User: The target is a HAD domain-containing protein from Burkholderiaceae.

Target sequence: MYLYLALEGVLHPIAFPNDVEPTLAMEAQRSSVLAQGARLAQVLGPFPEVRIVLNTWWSYYLGENACRKILPRKLATRVVGCVLARPERWESIPDRLLLAERHINTHGLQQCFVLDHIHARYSKAVLSRVFLLQDPSRLHDSYTIDVIIGRLRALTPEHKRTRQDLSTECGHKLINNSRQAPNTSC

Starting minibinder: MELTREELIKLFPKEYQPLAIKHAKKMEVKNGKVYIEYKGKKYEKDVPKGATKKEIAQFILQKVVAN

Structure prediction before any mutation:
Amino acid sequence: MYLYLALEGVLHPIAFPNDVEPTLAMEAQRSSVLAQGARLAQVLGPFPEVRIVLNTWWSYYLGENACRKILPRKLATRVVGCVLARPERWESIPDRLLLAERHINTHGLQQCFVLDHIHARYSKAVLSRVFLLQDPSRLHDSYTIDVIIGRLRALTPEHKRTRQDLSTECGHKLINNSRQAPNTSC
Amino acid sequence: MELTREELIKLFPKEYQPLAIKHAKKMEVKNGKVYIEYKGKKYEKDVPKGATKKEIAQFILQKVVAN
């Protein structure tokens, strides 16, 4: 069960956060940034099987590790990857939504939920999995939360996947051809 | 380096191009400077030496979308 999670427009106002990395060292700003994350962590509490794939420009500009540090621990521990990696060389701007769709398809994720902002215009192929927020304050709206919970419940009918992947934890065995050994840095 | 409004918009992520069109009345790079007018504010910045078109577009996008 995978949650494709945007940060900008969902947990934070839409921003391209070249200034966000310093806020990890500043408690007051970190608390302001993380307020919506704590709410989402509460909503996910009944769903321990949910893993997070970061689907955000923040992982592109700051890197995945910086995003984990911004998130509350209860969300950060669920993160198993990101759609946009920080580039070694910035030659062209990637298409985030296309890459998110490719990530879903490449990993054969039939049980995924995409939480994003209203400017994210996904293709028809994934629209049934998408829920778009007008702004981050909607995470305190009971109707929005009921929709999210309903979507998560509909996508988590029992252990259908564990019947074939008993050796797999959760999310780690996404179908990527990276090395089995952890730490395939480089 | 000179970049028109249309050239800059094409360097933005597709999801933000409509928003930039709506909010930015002026965006250009001319005579070594970036010029932006959005939400009634004018902003001017010298182009850093060695900056690429894409780095300049990223800077402009942050100003236009974040505000």
């Amino acid at each position: 069960m995978y949650l494709y999670l945007a940060l900008e427009g969902v947990l934070h106002p839409i921003a391209f956060p070249n200034d966000v990395e310093p806020t990890l060292a500043m408690e007051a700003q970190r608390s302001s940034v993380l307020a919506q994350g704590a709410r989402l962590a509460q909503v996910l509490g009944p769903f321990p099987e949910v893993r997070i794939v970061l689907n955000t420009w923040w992982s592109y500009y700051l890197g995945e590790n910086a995003c984990r540090k911004i998130l509350p621990r209860k969300l950060a521990t669920r993160v198993v990857g990101c759609v946009l990696a920080r580039p070694e060389r910035w030659e062209s701007i990637p298409d985030r939504l296309l890459l998110a769709e490719r990530h879903i398809n490449t990993h054969g994720l039939q049980q995924c939920f995409v939480l994003d902002h209203i400017h994210a215009r996904y293709s028809k192929a994934v629209l049934s999995r998408v829920f778009l927020l007008q702004d981050p304050s909607r995470l305190h709206d009971s109707y929005t939360i009921d929709v999210i919970i309903g979507r998560l419940r509909a996508l988590t009918p029992e252990h259908k996947r564990t019947r074939q992947d008993l050796s797999t934890e959760c999310g780690h065995k996404l179908i990527n051809n990276s090395r089995q050994a952890p730490n395939t840095s480089c | 380096m000179e970049l028109t409004r249309e050239e800059l918009i094409k360097l933005f992520p597709k999801e933000y191009q409509p928003l930039a069109i709506k909010h930015a009345k002026k965006m250009e790079v001319k005579n070594g400077k970036v010029y932006i007018e959005y939400k009634g504010k004018k902003y001017e910045k010298d182009v850093p030496k060695g900056a690429t078109k894409k780095e300049i577009a990223q800077f402009i996008l942050q100003k236009v979308v974040a505000n």

All structures and binding outcomes here are predictions, with nothing measured. What does E15K do in the binder's second helix?

Expert: E15K comes out far behind in the prediction. Binder E15 forms a salt bridge with target R96 and a hydrogen bond with target W57, despite lying near the target's acidic E8. With lysine, the binder has no reliable placement. Reversing the charge beside R96 probably costs more than any attraction to E8 returns.

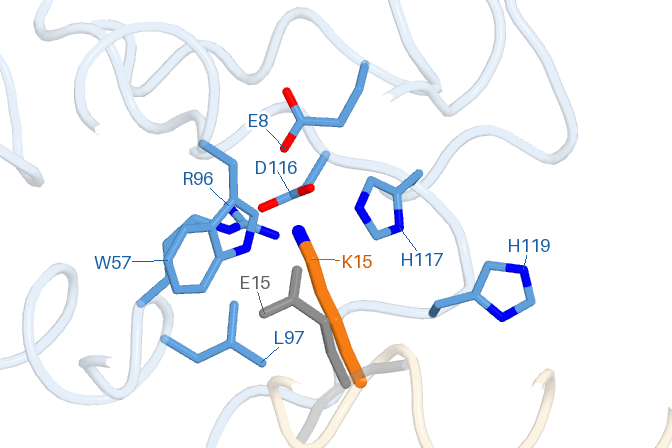
E15K overlaid on the earlier pose near target E8, W57 and R96, with the old side chain gray, the new one orange and target residues blue. Each close-up shows one of several predicted models, with close polar atoms joined by dashes; the description keeps to bonds found in a majority of the models.

User: What about H23N/L61Y?

Expert: Predicted binding is weaker, so the starting sequence remains the working design. Binder H23 has no stable partner, while L61, in the third helix, rests against target F16. The mutant's position is uncertain, and the effects of the two mutations cannot be separated.

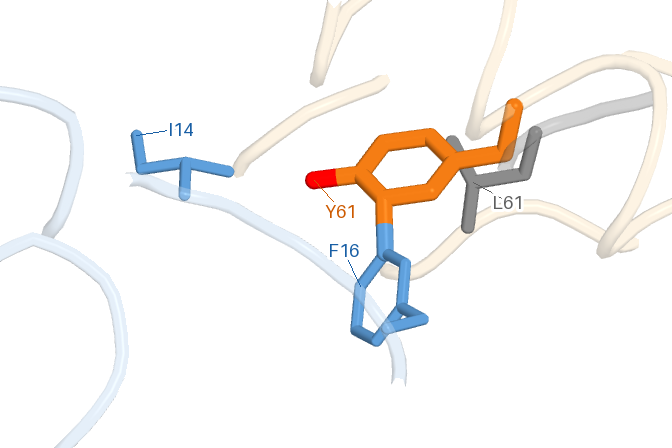
L61Y beside target I14 and F16.

User: How does N31D/K54L fare?

Expert: It comes out ahead in the prediction and becomes the working design. Binder loop position 31 makes no lasting contact either way. In the third helix, K54 lies against target W90 and S92, and leucine adds E91, suggesting that this target loop suits a hydrophobic neighbor. The binder also shifts: its P13 reaches target Y61, its Y16 trades a hydrogen bond with target H117 for one with E8, and its K14 loses a salt bridge to target D95.

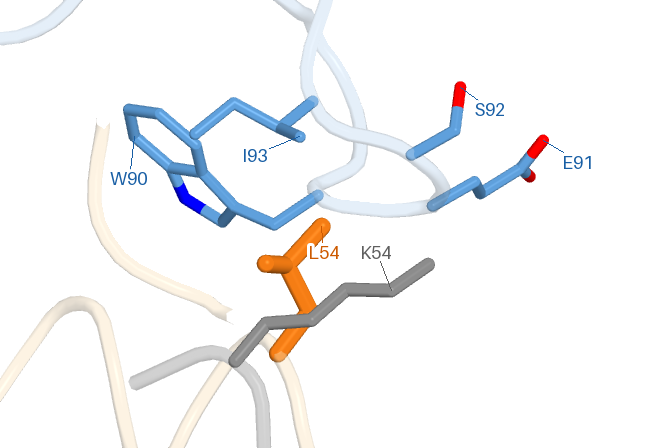
K54L beside target W90, E91, S92 and I93.

User: And L54K/K63A?

Expert: Predicted binding is much weaker. Binder L54 touches target W90, E91 and S92, but the restored lysine holds none of them in the shifted pose. Binder A66 also loses its backbone hydrogen bond to target F16. Position 63 has no regular partner before or after, making the lost leucine the likelier cause.

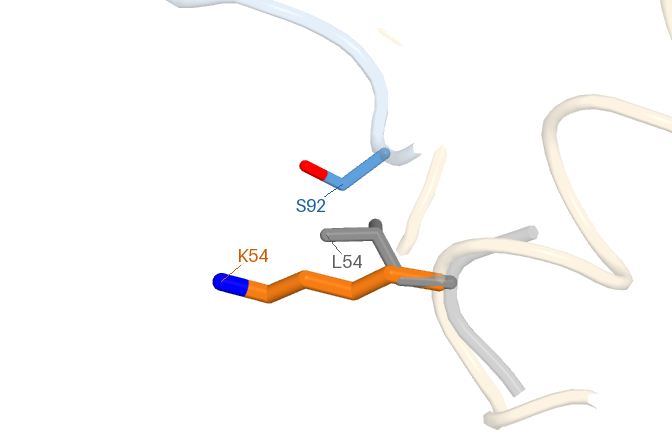
L54K near target S92, with the old binder overlaid on the new pose.

User: What happens with L54E alone?

Expert: This mutant falls far behind in the prediction. Of leucine's three target partners, glutamate keeps only E91, itself acidic, and binder P13 and L61 both lose target Y61. A charged side chain seems a poor substitute for nonpolar surface against this loop.

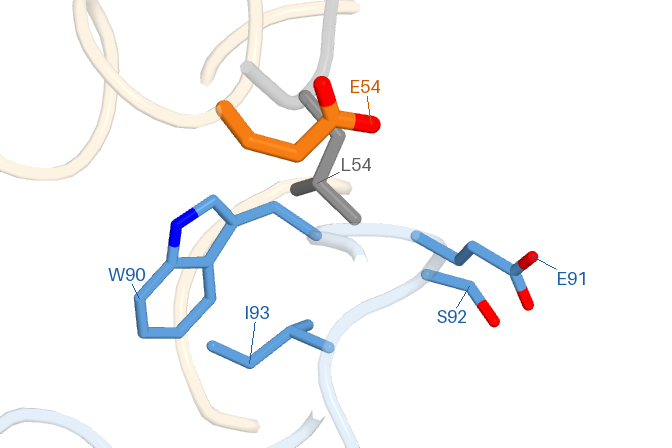
L54E beside target W90, E91, S92 and I93.

User: How about L54K/Q62A?

Expert: The pair makes predicted binding much weaker, and no dependable pose emerges. It removes both the leucine facing the target's W90 loop and a third-helix glutamine lying against target F16 and Y61. Either loss could matter, though the result agrees with the other charged replacements for L54.

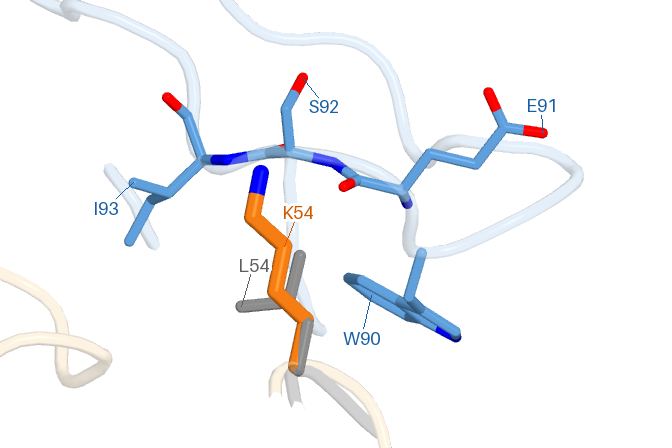
L54K overlaid on the earlier pose, by target W90 through I93.

User: What does Q62F do?

Expert: Q62F comes out behind in the prediction. Phenylalanine keeps glutamine's contact with target F16 but loses target Y61. The binder shifts, its P13 also leaving target Y61 and its Y16 returning from target E8 to H117. The rigid ring may fit this space less well than a flexible glutamine.

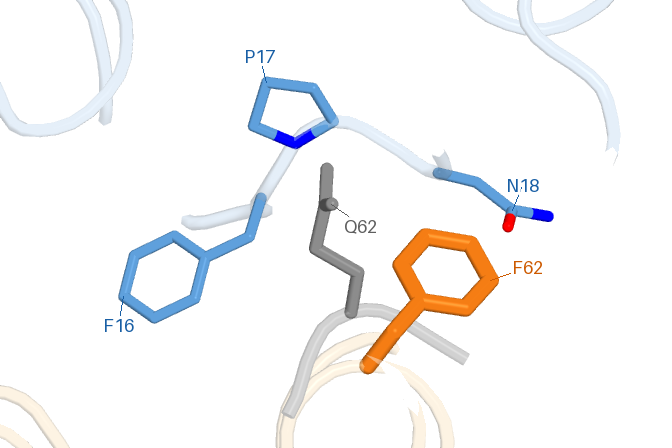
Q62F near target F16, P17 and N18, with the old binder overlaid on the new pose.

User: And Q58L, one helical turn away?

Expert: Predicted binding is essentially unchanged, and the working design keeps Q58. Glutamine touches target Y61 and W90, whereas leucine keeps Y61 and exchanges W90 for F16 and N18. As the pose shifts, binder K14 regains target D95 while binder P13 loses target Y61. The gains and losses appear to cancel.

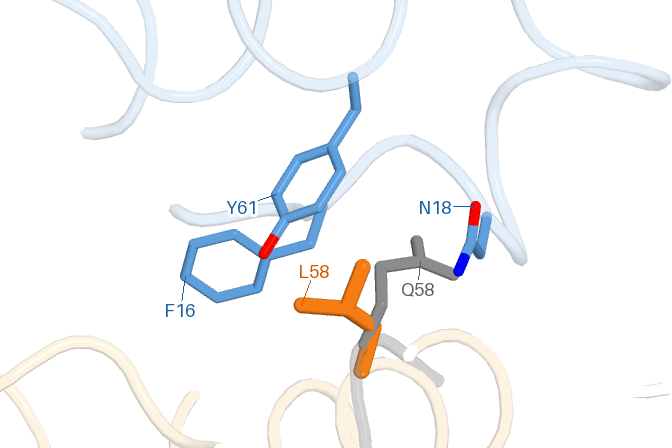
Q58L near target F16, N18 and Y61, with the old binder overlaid on the new pose.

User: What comes of P13F/Q62M?

Expert: It lands far behind in the prediction. Binder P13, in the loop before the second helix, nestles against target W57, Y61 and I93; phenylalanine there exchanges I93 for F16. Binder position 62 moves from target F16 and Y61 to A15, and the whole binder docks differently. Proline's compact, constrained ring may help seat the loop, but this pair does not isolate it.

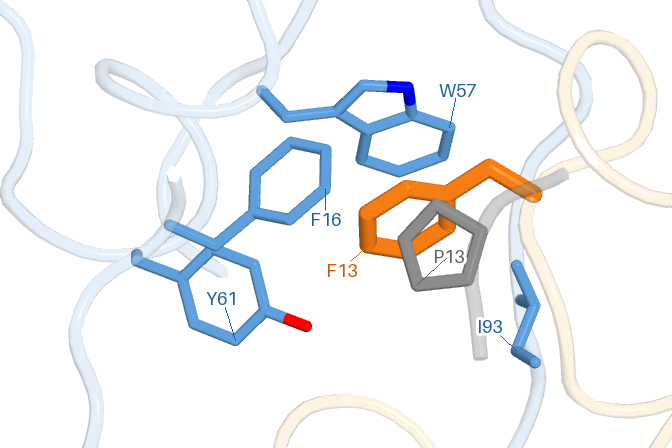
P13F among target F16, W57, Y61 and I93.

User: How does L61F/A66M compare?

Expert: Predicted binding weakens. Both third-helix positions leave target F16: binder F61 meets target W57, W58, Y61 and L62, while M66 meets target W58 and L62 and moves its backbone hydrogen bond from target F16 to H12. Binder Y16 loses target A15 and F16 too. The new hydrophobic contacts apparently do not make up for releasing that loop.

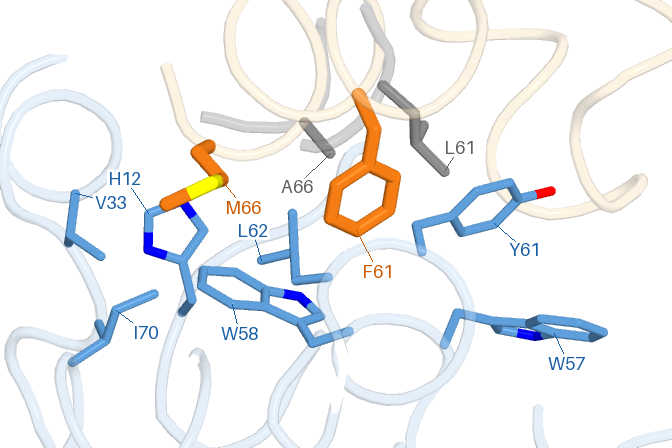
L61F/A66M near target H12, W57, W58, Y61 and L62, with the old binder overlaid on the new pose.

User: What about K39H/L54W?

Expert: Predicted binding is stronger, and both mutations enter the working design. Binder W54 keeps leucine's contacts with target W90, E91 and S92, extends to I93 and hydrogen-bonds to the E91 backbone. Tryptophan's broad ring and NH donor plausibly suit this partly polar loop. Binder loop position 39 has no consistent partner, so W54 is the likelier contributor. In the shifted pose, binder A66 loses its backbone bond to target F16.

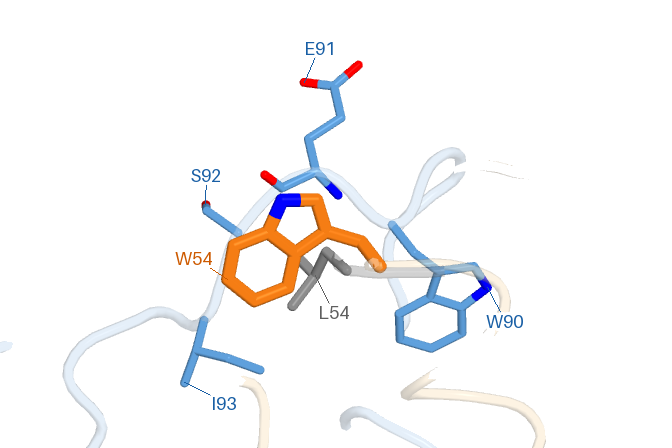
L54W beside target W90, E91, S92 and I93.

User: And L11A/P13I?

Expert: The prediction puts it far behind. Binder L11, in the first helix, only grazes target I93, whereas P13 sits against target W57, Y61 and I93. The mutant cannot be placed with confidence. Suspicion again falls on losing proline, though a second mutation again clouds the cause.

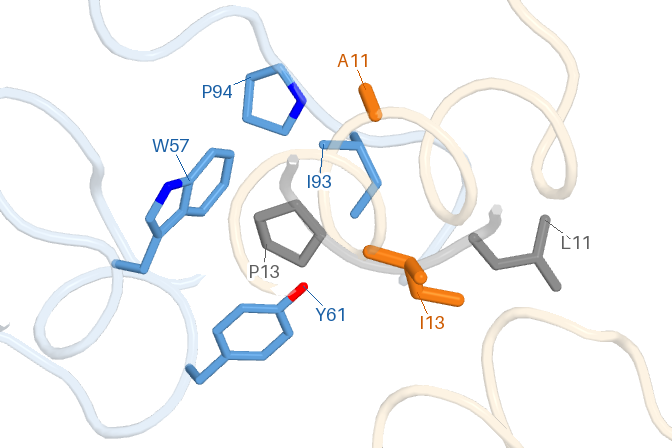
L11A/P13I overlaid on the earlier pose, near target W57, Y61, I93 and P94.

User: What does K45R do in the binder's third strand?

Expert: K45R comes out ahead in the prediction and is carried forward. Neither lysine nor arginine steadily touches the target. The pose shifts and binder E15 no longer sits close to the like charge of target E8, but the contacts at position 45 do not explain the gain.

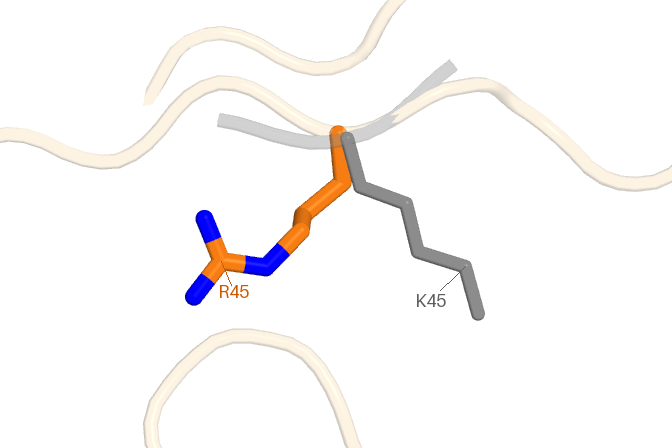
K45R, with no target residue close enough to draw.

User: How does W54L/L61Y fare?

Expert: Predicted binding is much weaker, with no trustworthy pose. In the working design, W54 spans target W90 through I93, and L61 touches target F16 and Y61 while its backbone hydrogen-bonds to target N18. Shrinking one residue and enlarging the other may unseat the third helix, although leucine at 54 is tolerated in an earlier design.

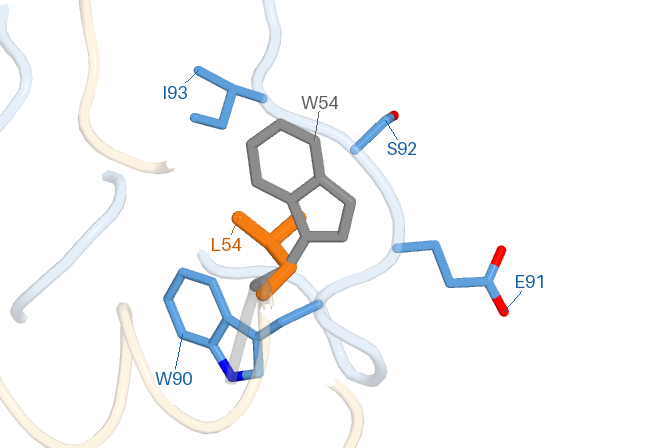
W54L beside target W90, E91, S92 and I93.

User: And A20M/L61Y?

Expert: This pair strengthens predicted binding and gives the new working design. In the second helix, binder A20 only brushes target F16, whereas methionine packs against it. Binder Y61 keeps leucine's contacts with target F16 and Y61, adds P17 and hydrogen-bonds to that proline's backbone. Binder V65 also gains target F16, though W54 loses target W90 and its bond to E91. Since the other mutants carrying L61Y fall behind, tyrosine's value probably depends on its companions, perhaps M20 and W54.

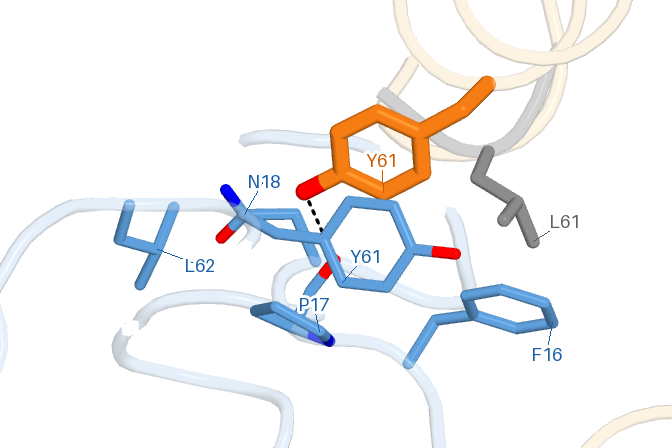
Binder L61Y near target F16, P17, N18, Y61 and L62.

User: What happens with W54Q/Y61L?

Expert: It comes out far behind in the prediction. Binder Q54 keeps target E91 and S92 but loses I93. Binder L61 keeps target F16 and Y61 but loses both the packing and the hydrogen bond at P17. The smaller side chains seem to cover too little of these loops, even though binder E55 picks up target W90.

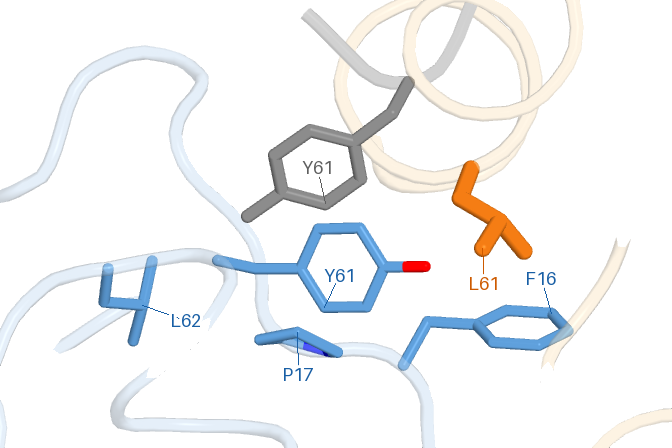
Binder Y61L near target F16, P17, Y61 and L62.

User: How about F12V/Y16F?

Expert: Predicted binding is far weaker. Binder loop residue F12 leans on target F16, whereas valine merely skims target I93. Binder Y16 lies among target E8, I14, A15, F16, W57 and Y61, hydrogen-bonding to W58 and the A15 backbone. Its phenylalanine replacement sits by target I14, H117 and H119 in a different pose. The missing hydroxyl is a plausible cause, but losing the F12 ring could also contribute.

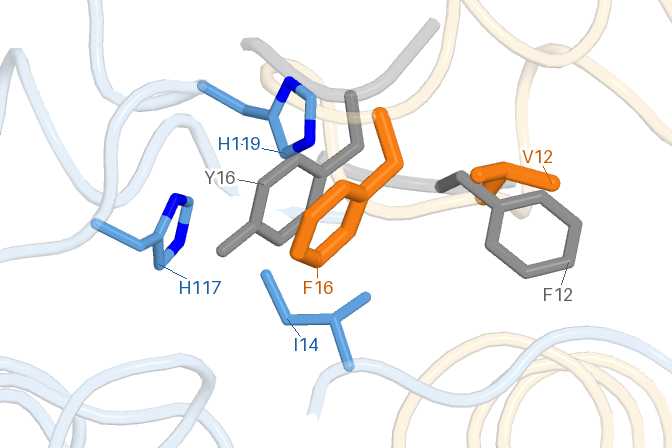
F12V/Y16F near target I14, H117 and H119, with the old binder overlaid on the new pose.

User: Which design is best overall?

Expert: The design carrying A20M/N31D/K39H/K45R/K54W/L61Y comes out far ahead of the start in the prediction, with a confidently modelled interface.

Its sequence: MELTREELIKLFPKEYQPLMIKHAKKMEVKDGKVYIEYHGKKYERDVPKGATKWEIAQFIYQKVVAN

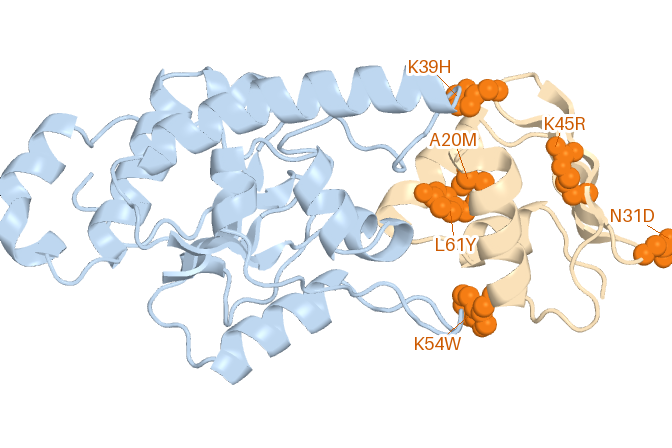
The final complex, with the target pale blue, the binder pale orange and side chains that differ from the start as orange spheres.

User: What does this target want from a binder?

Expert: The predictions favor hydrophobic and aromatic cover for two target loops. Target F16 is surrounded by binder F12, Y16, L19, M20, Y61 and V65, with tyrosine at 61 coming out ahead only alongside M20. The target loop from W90 to I93 prefers a large, mostly nonpolar residue at binder position 54, with tryptophan apparently suiting it better than leucine.

They also favor keeping the binder's compact P13 against target W57, Y61 and I93, its acidic E15 opposite target R96, and its Y16 hydrogen-bonded to target A15 and W58, although the evidence for P13 and Y16 comes from paired mutations. Binder R45 is preferred for no clear structural reason.

In the binder, the predictions argue against lysine at 15, charged residues at 54, phenylalanine at 62, and added bulk that draws the interface away from target F16.